# Side-chain swaps in a nanobody against a Bacteroidota transferase

The starting design was a 119-residue nanobody (VHH) that set all three of its CDR loops against a largely helical patch of its target, a 4'-phosphopantetheinyl transferase superfamily protein from Bacteroidota. All complexes were modelled, and the outcomes were predicted from them rather than measured.

Target sequence: MIVGVGTDIESISRFRKLWISKPSILSKLFYKSEVDYAINKEKPWETLAGIWCAKESVVKSLSSVHSLNVKEVEIGKPSPEKYQVNLSISELEEKEFLFWISISHSREYATAFCVAEVLMKCP

Starting binder: QVQLQESGGGLVQSGGSLRLSCAASRNISIGGRMGWYRQAPGNQRELVASIFNLGWIRYVDSVKGRFTISRDIAENTVYLQMNSLNPEDTAVYYCKGTEYTLTDDYSYWGKGTQVTVSS

Structure prediction before any mutation:
Amino acid sequence: MIVGVGTDIESISRFRKLWISKPSILSKLFYKSEVDYAINKEKPWETLAGIWCAKESVVKSLSSVHSLNVKEVEIGKPSPEKYQVNLSISELEEKEFLFWISISHSREYATAFCVAEVLMKCP
Amino acid sequence: QVQLQESGGGLVQSGGSLRLSCAASRNISIGGRMGWYRQAPGNQRELVASIFNLGWIRYVDSVKGRFTISRDIAENTVYLQMNSLNPEDTAVYYCKGTEYTLTDDYSYWGKGTQVTVSS
Repeated sequence: MIVGVGTDIESISRFRKLWISKPSILSKLFYKSEVDYAINKEKPWETLAGIWCAKESVVKSLSSVHSLNVKEVEIGKPSPEKYQVNLSISELEEKEFLFWISISHSREYATAFCVAEVLMKCP
Repeated sequence: QVQLQESGGGLVQSGGSLRLSCAASRNISIGGRMGWYRQAPGNQRELVASIFNLGWIRYVDSVKGRFTISRDIAENTVYLQMNSLNPEDTAVYYCKGTEYTLTDDYSYWGKGTQVTVSS
């Protein structure tokens, strides 16, 4: 059952500016795994902007059922076709929710879209 | 602009070790990175390892556990410790530095140093 959708849009130039002048802030906003993924790309700040949009989209997709902080959302990409969401809160089990994520960017903006589904728990 | 000078290459037997150094004429800006690339004859230049000013490190899978990148910020120098070398590591090793402004990317390359691993 779909419990929500979320979307976010972010300026790539904002992330480039942070990368150039205050990259330590980026290390506080993202998991090590997310930074490690991004630094393999030609323009890491573009990838981080997309990941940020994905984290925000997850938070928004669950806003009707649970309050999340963006820092509690970890975005992974285990294959070229699939994003993975890990939530670092003890009240939610990973099997409880399924997330569908798409990330896109143009030259100036990154955006993401997230559909959240609840999975039936086995008693 | 940054000038890069590699040193520490040479001939070594399989299983041996070498330590490469890359001296930079000044520090790379805080958002930039330094790295090592290698090129064997007939192949494209490929990433070996990179290090960002905040200490974020990347290795190519073939060197993980064998090679270690490090830096000395005070001396503007980046090192590559290469252990457990095999003949497939034979290549010219290049130091690369990358800097960014709000609008432009800058790359700097050293002249390269030869590493030859004999059987």

Numbering ran sequentially along each chain, with no antibody scheme. The binder's F52 and W56 (CDR2) covered a hydrophobic surface around target W19 and I39, while I30 and G31 (CDR1) met target P23 and W19. CDR3 laid Y100 against target W19, I20 and W45, and held target R16 through backbone hydrogen bonds and a salt bridge. Each trial swapped binder residues in the current lead, and only improvements were carried forward.

## Trial 1: positions 56 and 101

Swapping W to M at position 56 and T to Q at position 101 was predicted to reduce affinity greatly compared with the starting design. W56 had covered target W19, S27, V35 and I39, and T101's backbone had bonded to target R16. The variant could not be placed reliably, so loss of the broad ring was only a possible cause.

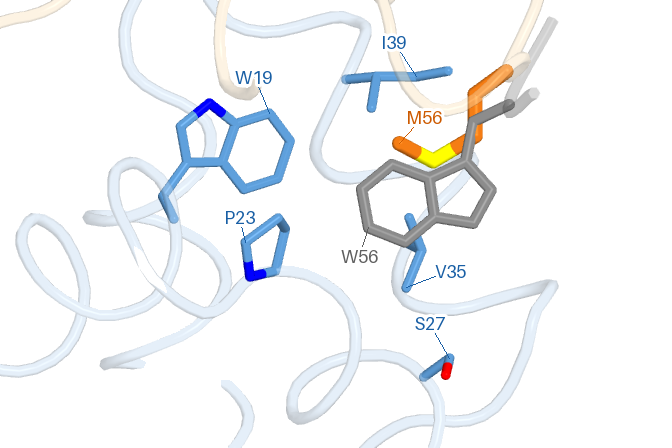
W to M at position 56, with the old side chain gray, the new one orange, and target W19, P23, S27, V35 and I39 blue. These views use one predicted model apiece and draw its polar contacts as dashes; some don't hold up in repeat predictions, and the text doesn't count them.

## Trial 2: positions 102 and 104

Against the current lead, L to D at position 102 with D to Y at position 104 was predicted to give a poorer binder. Both original backbones had bonded to target R16, and L102 had rested on target K17. No dependable model showed what replaced these contacts.

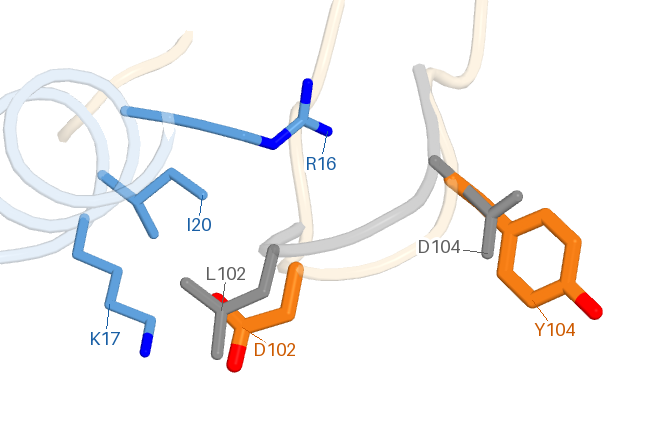
L to D at position 102 and D to Y at position 104, near target R16, K17 and I20.

## Trial 3: positions 31 and 52

G to N at position 31 with F to Y at position 52 made predicted binding much weaker. G31's backbone had bonded to target W19, and F52 had contacted target W19 and I39. Added bulk or polarity may have disturbed this patch, but the new binding geometry was uncertain.

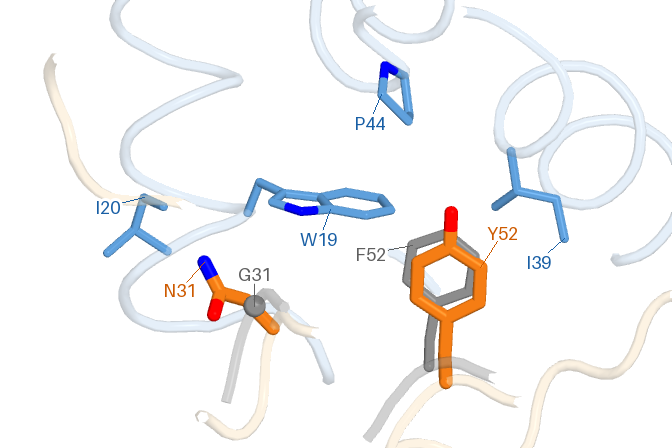
G to N at position 31 and F to Y at position 52, near target W19 and I39.

## Trial 4: positions 100 and 102

Y to L at position 100 with L to I at position 102 was predicted to lower affinity. Y100 had lain against target W19, I20 and W45, and L102 against target K17. Both replacements were hydrophobic, suggesting that shape mattered, although no reliable complex emerged.

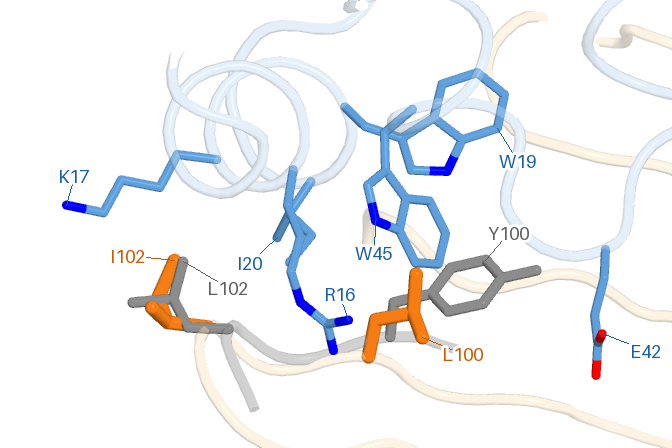
Y to L at position 100 and L to I at position 102, near target K17, W19 and W45.

## Trial 5: positions 31 and 52

G to Y at position 31 with F to M at position 52 was expected to leave a far poorer binder than the current lead. Its placement was unresolved. Tyrosine may have crowded the backbone's approach to target W19, or methionine may have covered target W19 and I39 less well than the ring had.

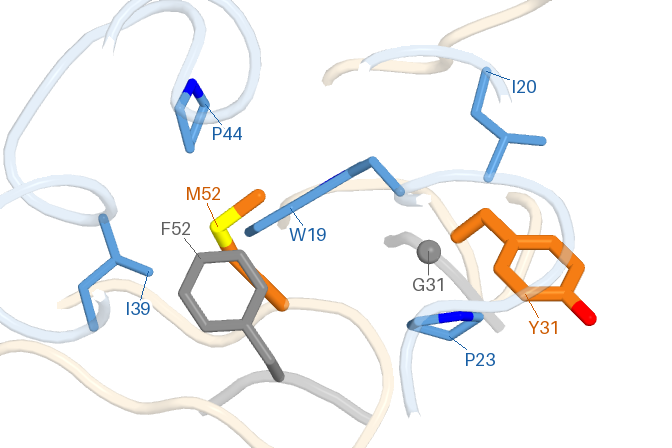
G to Y at position 31 and F to M at position 52, near target W19, P23 and I39.

## Trial 6: position 58

R to N at position 58 made little difference to predicted binding. The shorter amide kept a hydrogen bond to target N40 but packed against target I39 instead, and binder W56 gained contact with target P23. Arginine's charge appeared dispensable.

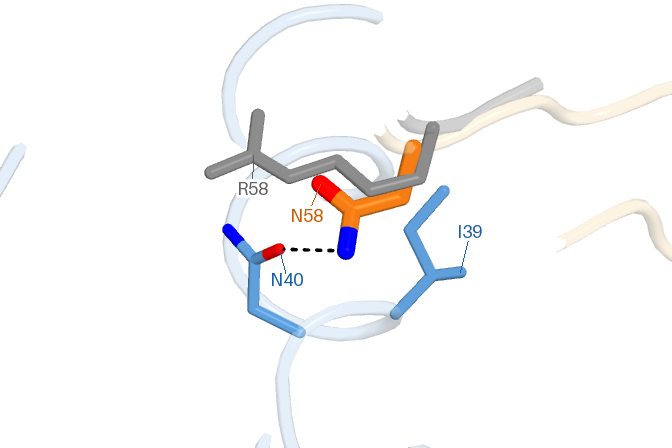
R to N at position 58, beside target I39 and N40.

## Trial 7: position 30

I to V at position 30 was predicted to roughly preserve affinity. Both branched side chains rested on target P23, so the extra carbon seemed to add little. The starting design remained the current lead.

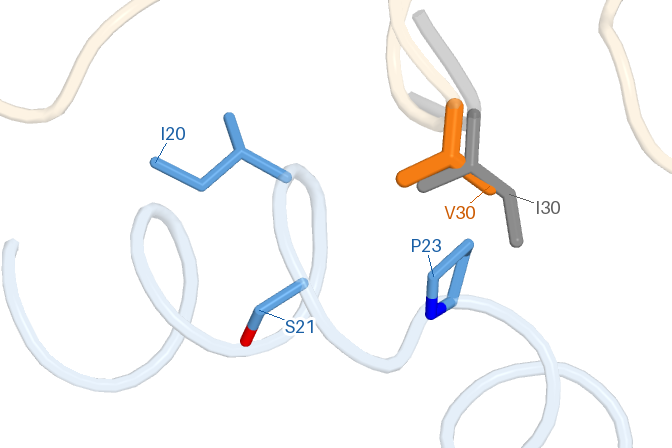
I to V at position 30, beside target I20, S21 and P23.

## Trial 8: positions 54 and 58

L to I at position 54 with R to A at position 58 was predicted to give a better binder, which became the current lead. I54 kept contact with target P23 but lost S24. A58 gave up arginine's hydrogen bond and packing with target N40 and settled against target I39. A small nonpolar group may have suited this edge of the hydrophobic patch, but neither swap was tested alone.

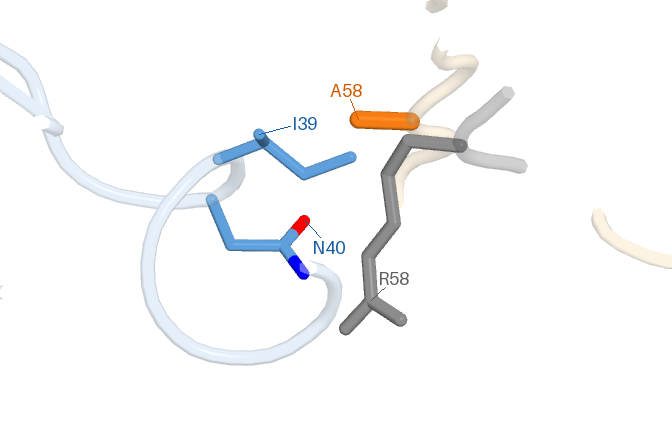
R to A at position 58, beside target I39 and N40.

## Trial 9: position 105

D to E at position 105 left predicted binding about the same. The salt bridge to target R16 disappeared, the longer acid approached the like charge of target E42, and binder Y100 lost target I20. These apparently unfavorable changes did not explain the neutral result.

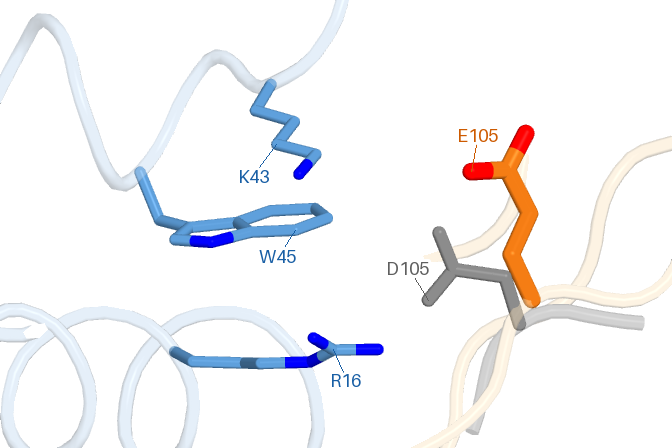
D to E at position 105, near target R16, K43 and W45.

## Trial 10: positions 101 and 105

T to D at position 101 with D to L at position 105 was predicted to reduce affinity relative to the current lead. D101 kept the backbone bond to target R16, whereas L105 lost the salt bridge and only grazed target R16 and E42. Either removing the charge at 105 or adding one at 101 could have been responsible.

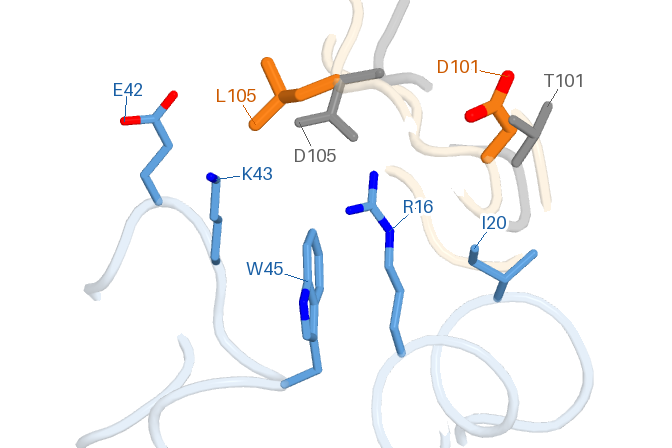
T to D at position 101 and D to L at position 105, near target R16, E42 and K43.

## Trial 11: positions 31 and 100

G to S at position 31 with Y to N at position 100 was expected to yield a poorer binder. S31 touched target I20 but lost the backbone bond to W19, and N100 retained only target W45. A new hydrogen bond from binder R33 to the target's E42 backbone apparently did not offset the looser hold on W19.

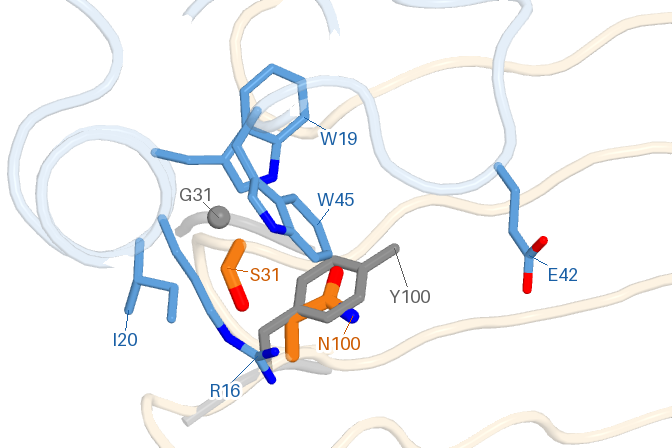
G to S at position 31 and Y to N at position 100, near target W19, I20 and W45.

## Trial 12: position 59

Y to Q at position 59 made predicted binding essentially no different. Both residues merely brushed target N40, consistent with a peripheral site. Binder Y100 again lost target I20 without evident cost.

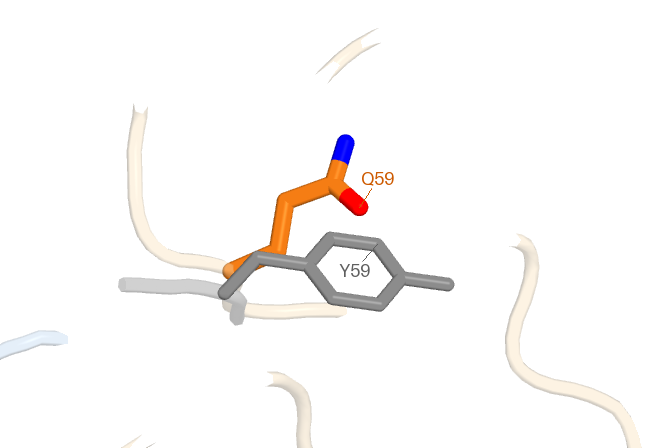
Y to Q at position 59, with no target residue close enough to draw.

## Trial 13: positions 52 and 104

F to W at position 52 with D to E at position 104 was predicted to enhance affinity greatly, and both swaps entered the current lead. W52 kept target W19 and I39, reached P44 and hydrogen-bonded to the I39 backbone. E104 preserved the backbone bond to target R16. Elsewhere, binder I54 gained target S24, binder D105 added a salt bridge to target K43, and binder Y100 lost target I20. Tryptophan's larger ring and NH donor offered the likeliest explanation, though its effect was not isolated.

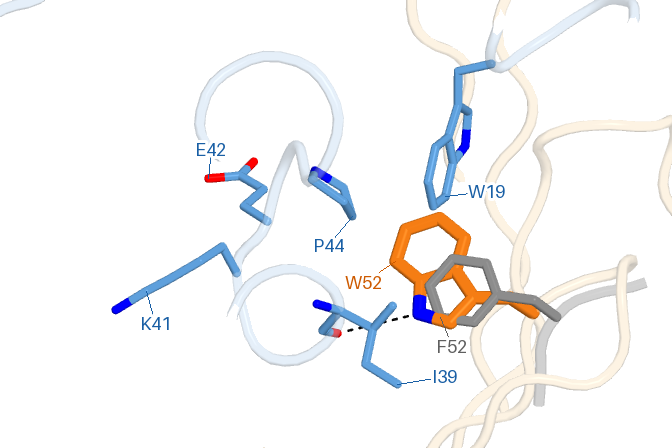
F to W at position 52, near target W19, I39 and P44.

## Trial 14: positions 59 and 102

Against the current lead, Y to W at position 59 with L to N at position 102 was predicted to leave a much poorer binder. W59 gained a backbone hydrogen bond with target N40. N102 still bonded to target R16 but lost leucine's packing against target K17 and I20, a plausible source of the decline.

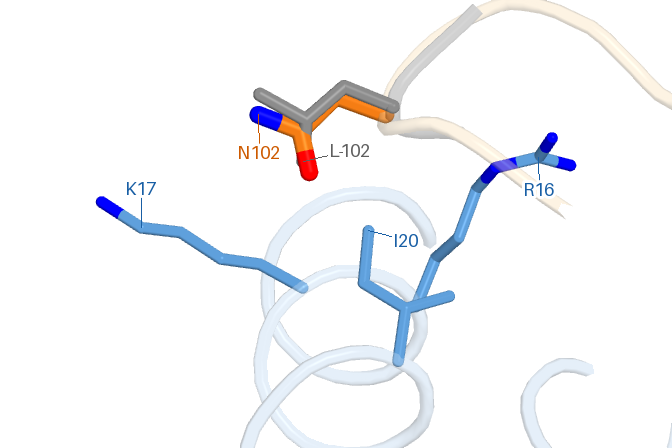
L to N at position 102, near target R16, K17 and I20.

## Trial 15: positions 58 and 101

A to P at position 58 with T to N at position 101 made modelled binding weaker. P58 kept target I39 and added N40, binder Y59 gained a backbone bond with N40, and N101 still bonded to target R16. However, binder W56 lost target S27, perhaps because the rigid proline shifted CDR2.

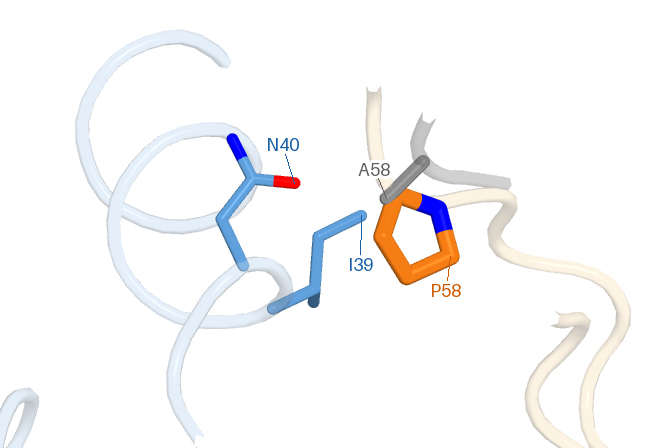
A to P at position 58, beside target I39 and N40.

## Trial 16: positions 103 and 105

T to L at position 103 with D to N at position 105 was predicted to reduce affinity sharply. Position 103 only skimmed target R16 in either form. Neutral N105 replaced salt bridges to target R16 and K43 with a hydrogen bond to R16, pointing to lost charge as the likelier cause.

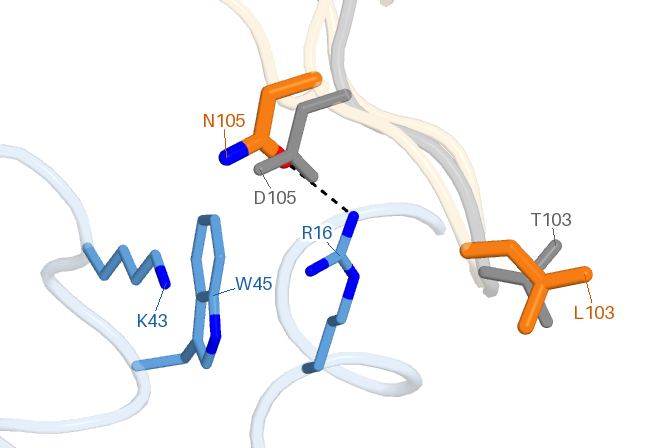
T to L at position 103 and D to N at position 105, near target R16, K43 and W45.

## Trial 17: positions 52 and 58

W to Y at position 52 with A to R at position 58 was expected to produce a far poorer binder. Y52 kept target W19 and I39 but lost P44 and the I39 backbone bond. Binder I54 also lost target S24, and binder D105 its bridge to target K43. R58 traded target I39 for packing and hydrogen bonds with N40, which apparently did not compensate.

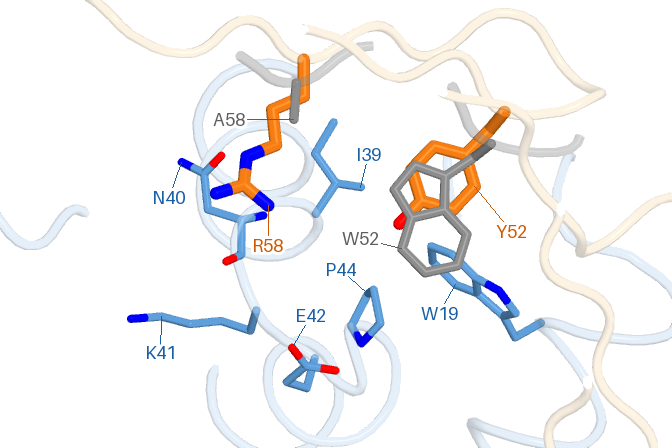
W to Y at position 52 and A to R at position 58, near target W19, I39, N40 and P44.

## Trial 18: position 34

M to I at position 34 made predicted binding stronger, and the swap was kept. Neither residue contacted the target consistently, but binder R33 gained a salt bridge to target E42, and binder A58 gained contact with target N40. The effect was probably indirect, with the branched side chain adjusting how the loops sat.

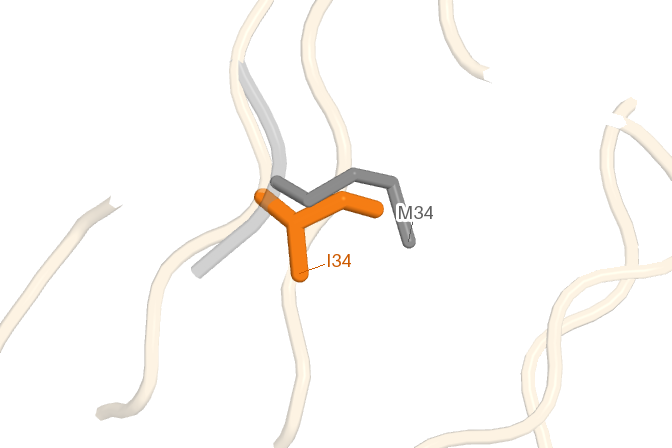
M to I at position 34, with no target residue near enough to show.

## The best design and what the target favored

The design from trial 18 was the best overall and was predicted to bind far better than the start, with a confidently modelled interface. It carried M to I at position 34, F to W at position 52, L to I at position 54, R to A at position 58 and D to E at position 104.

Final binder: QVQLQESGGGLVQSGGSLRLSCAASRNISIGGRIGWYRQAPGNQRELVASIWNIGWIAYVDSVKGRFTISRDIAENTVYLQMNSLNPEDTAVYYCKGTEYTLTEDYSYWGKGTQVTVSS

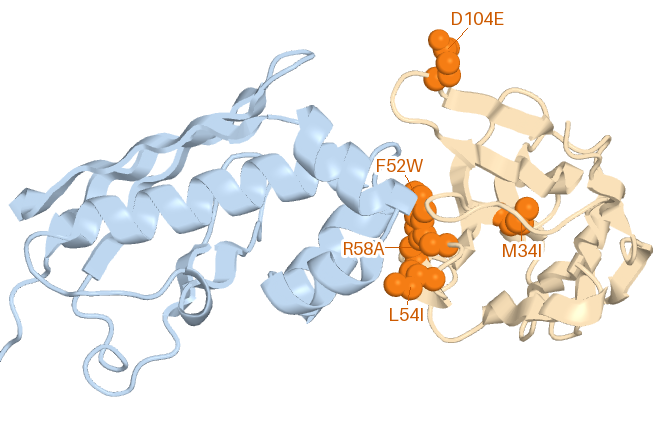
The final complex, with the target pale blue, the binder pale orange and side chains that differ from the start as orange spheres.

The predictions favored large aromatic residues over the target's hydrophobic patch: binder W52 and W56 on target W19 and I39, and binder Y100 on target W45, where it ultimately also bonded to the target's E42 backbone. Around these, they favored glycine at binder position 31, branched nonpolar residues at 30 and 54, alanine at 58, and isoleucine at 34 behind the interface. In CDR3, they favored backbone bonds from 101, 102 and 104 to target R16, leucine at 102 against target K17 and I20, and an acid at 105 near target R16 and K43.

The predictions argued against shrinking those aromatics, enlarging position 31, making 102 polar or neutralizing 105, although each caution rested on paired swaps. Extra hydrogen bonds to target N40 never accompanied a predicted gain.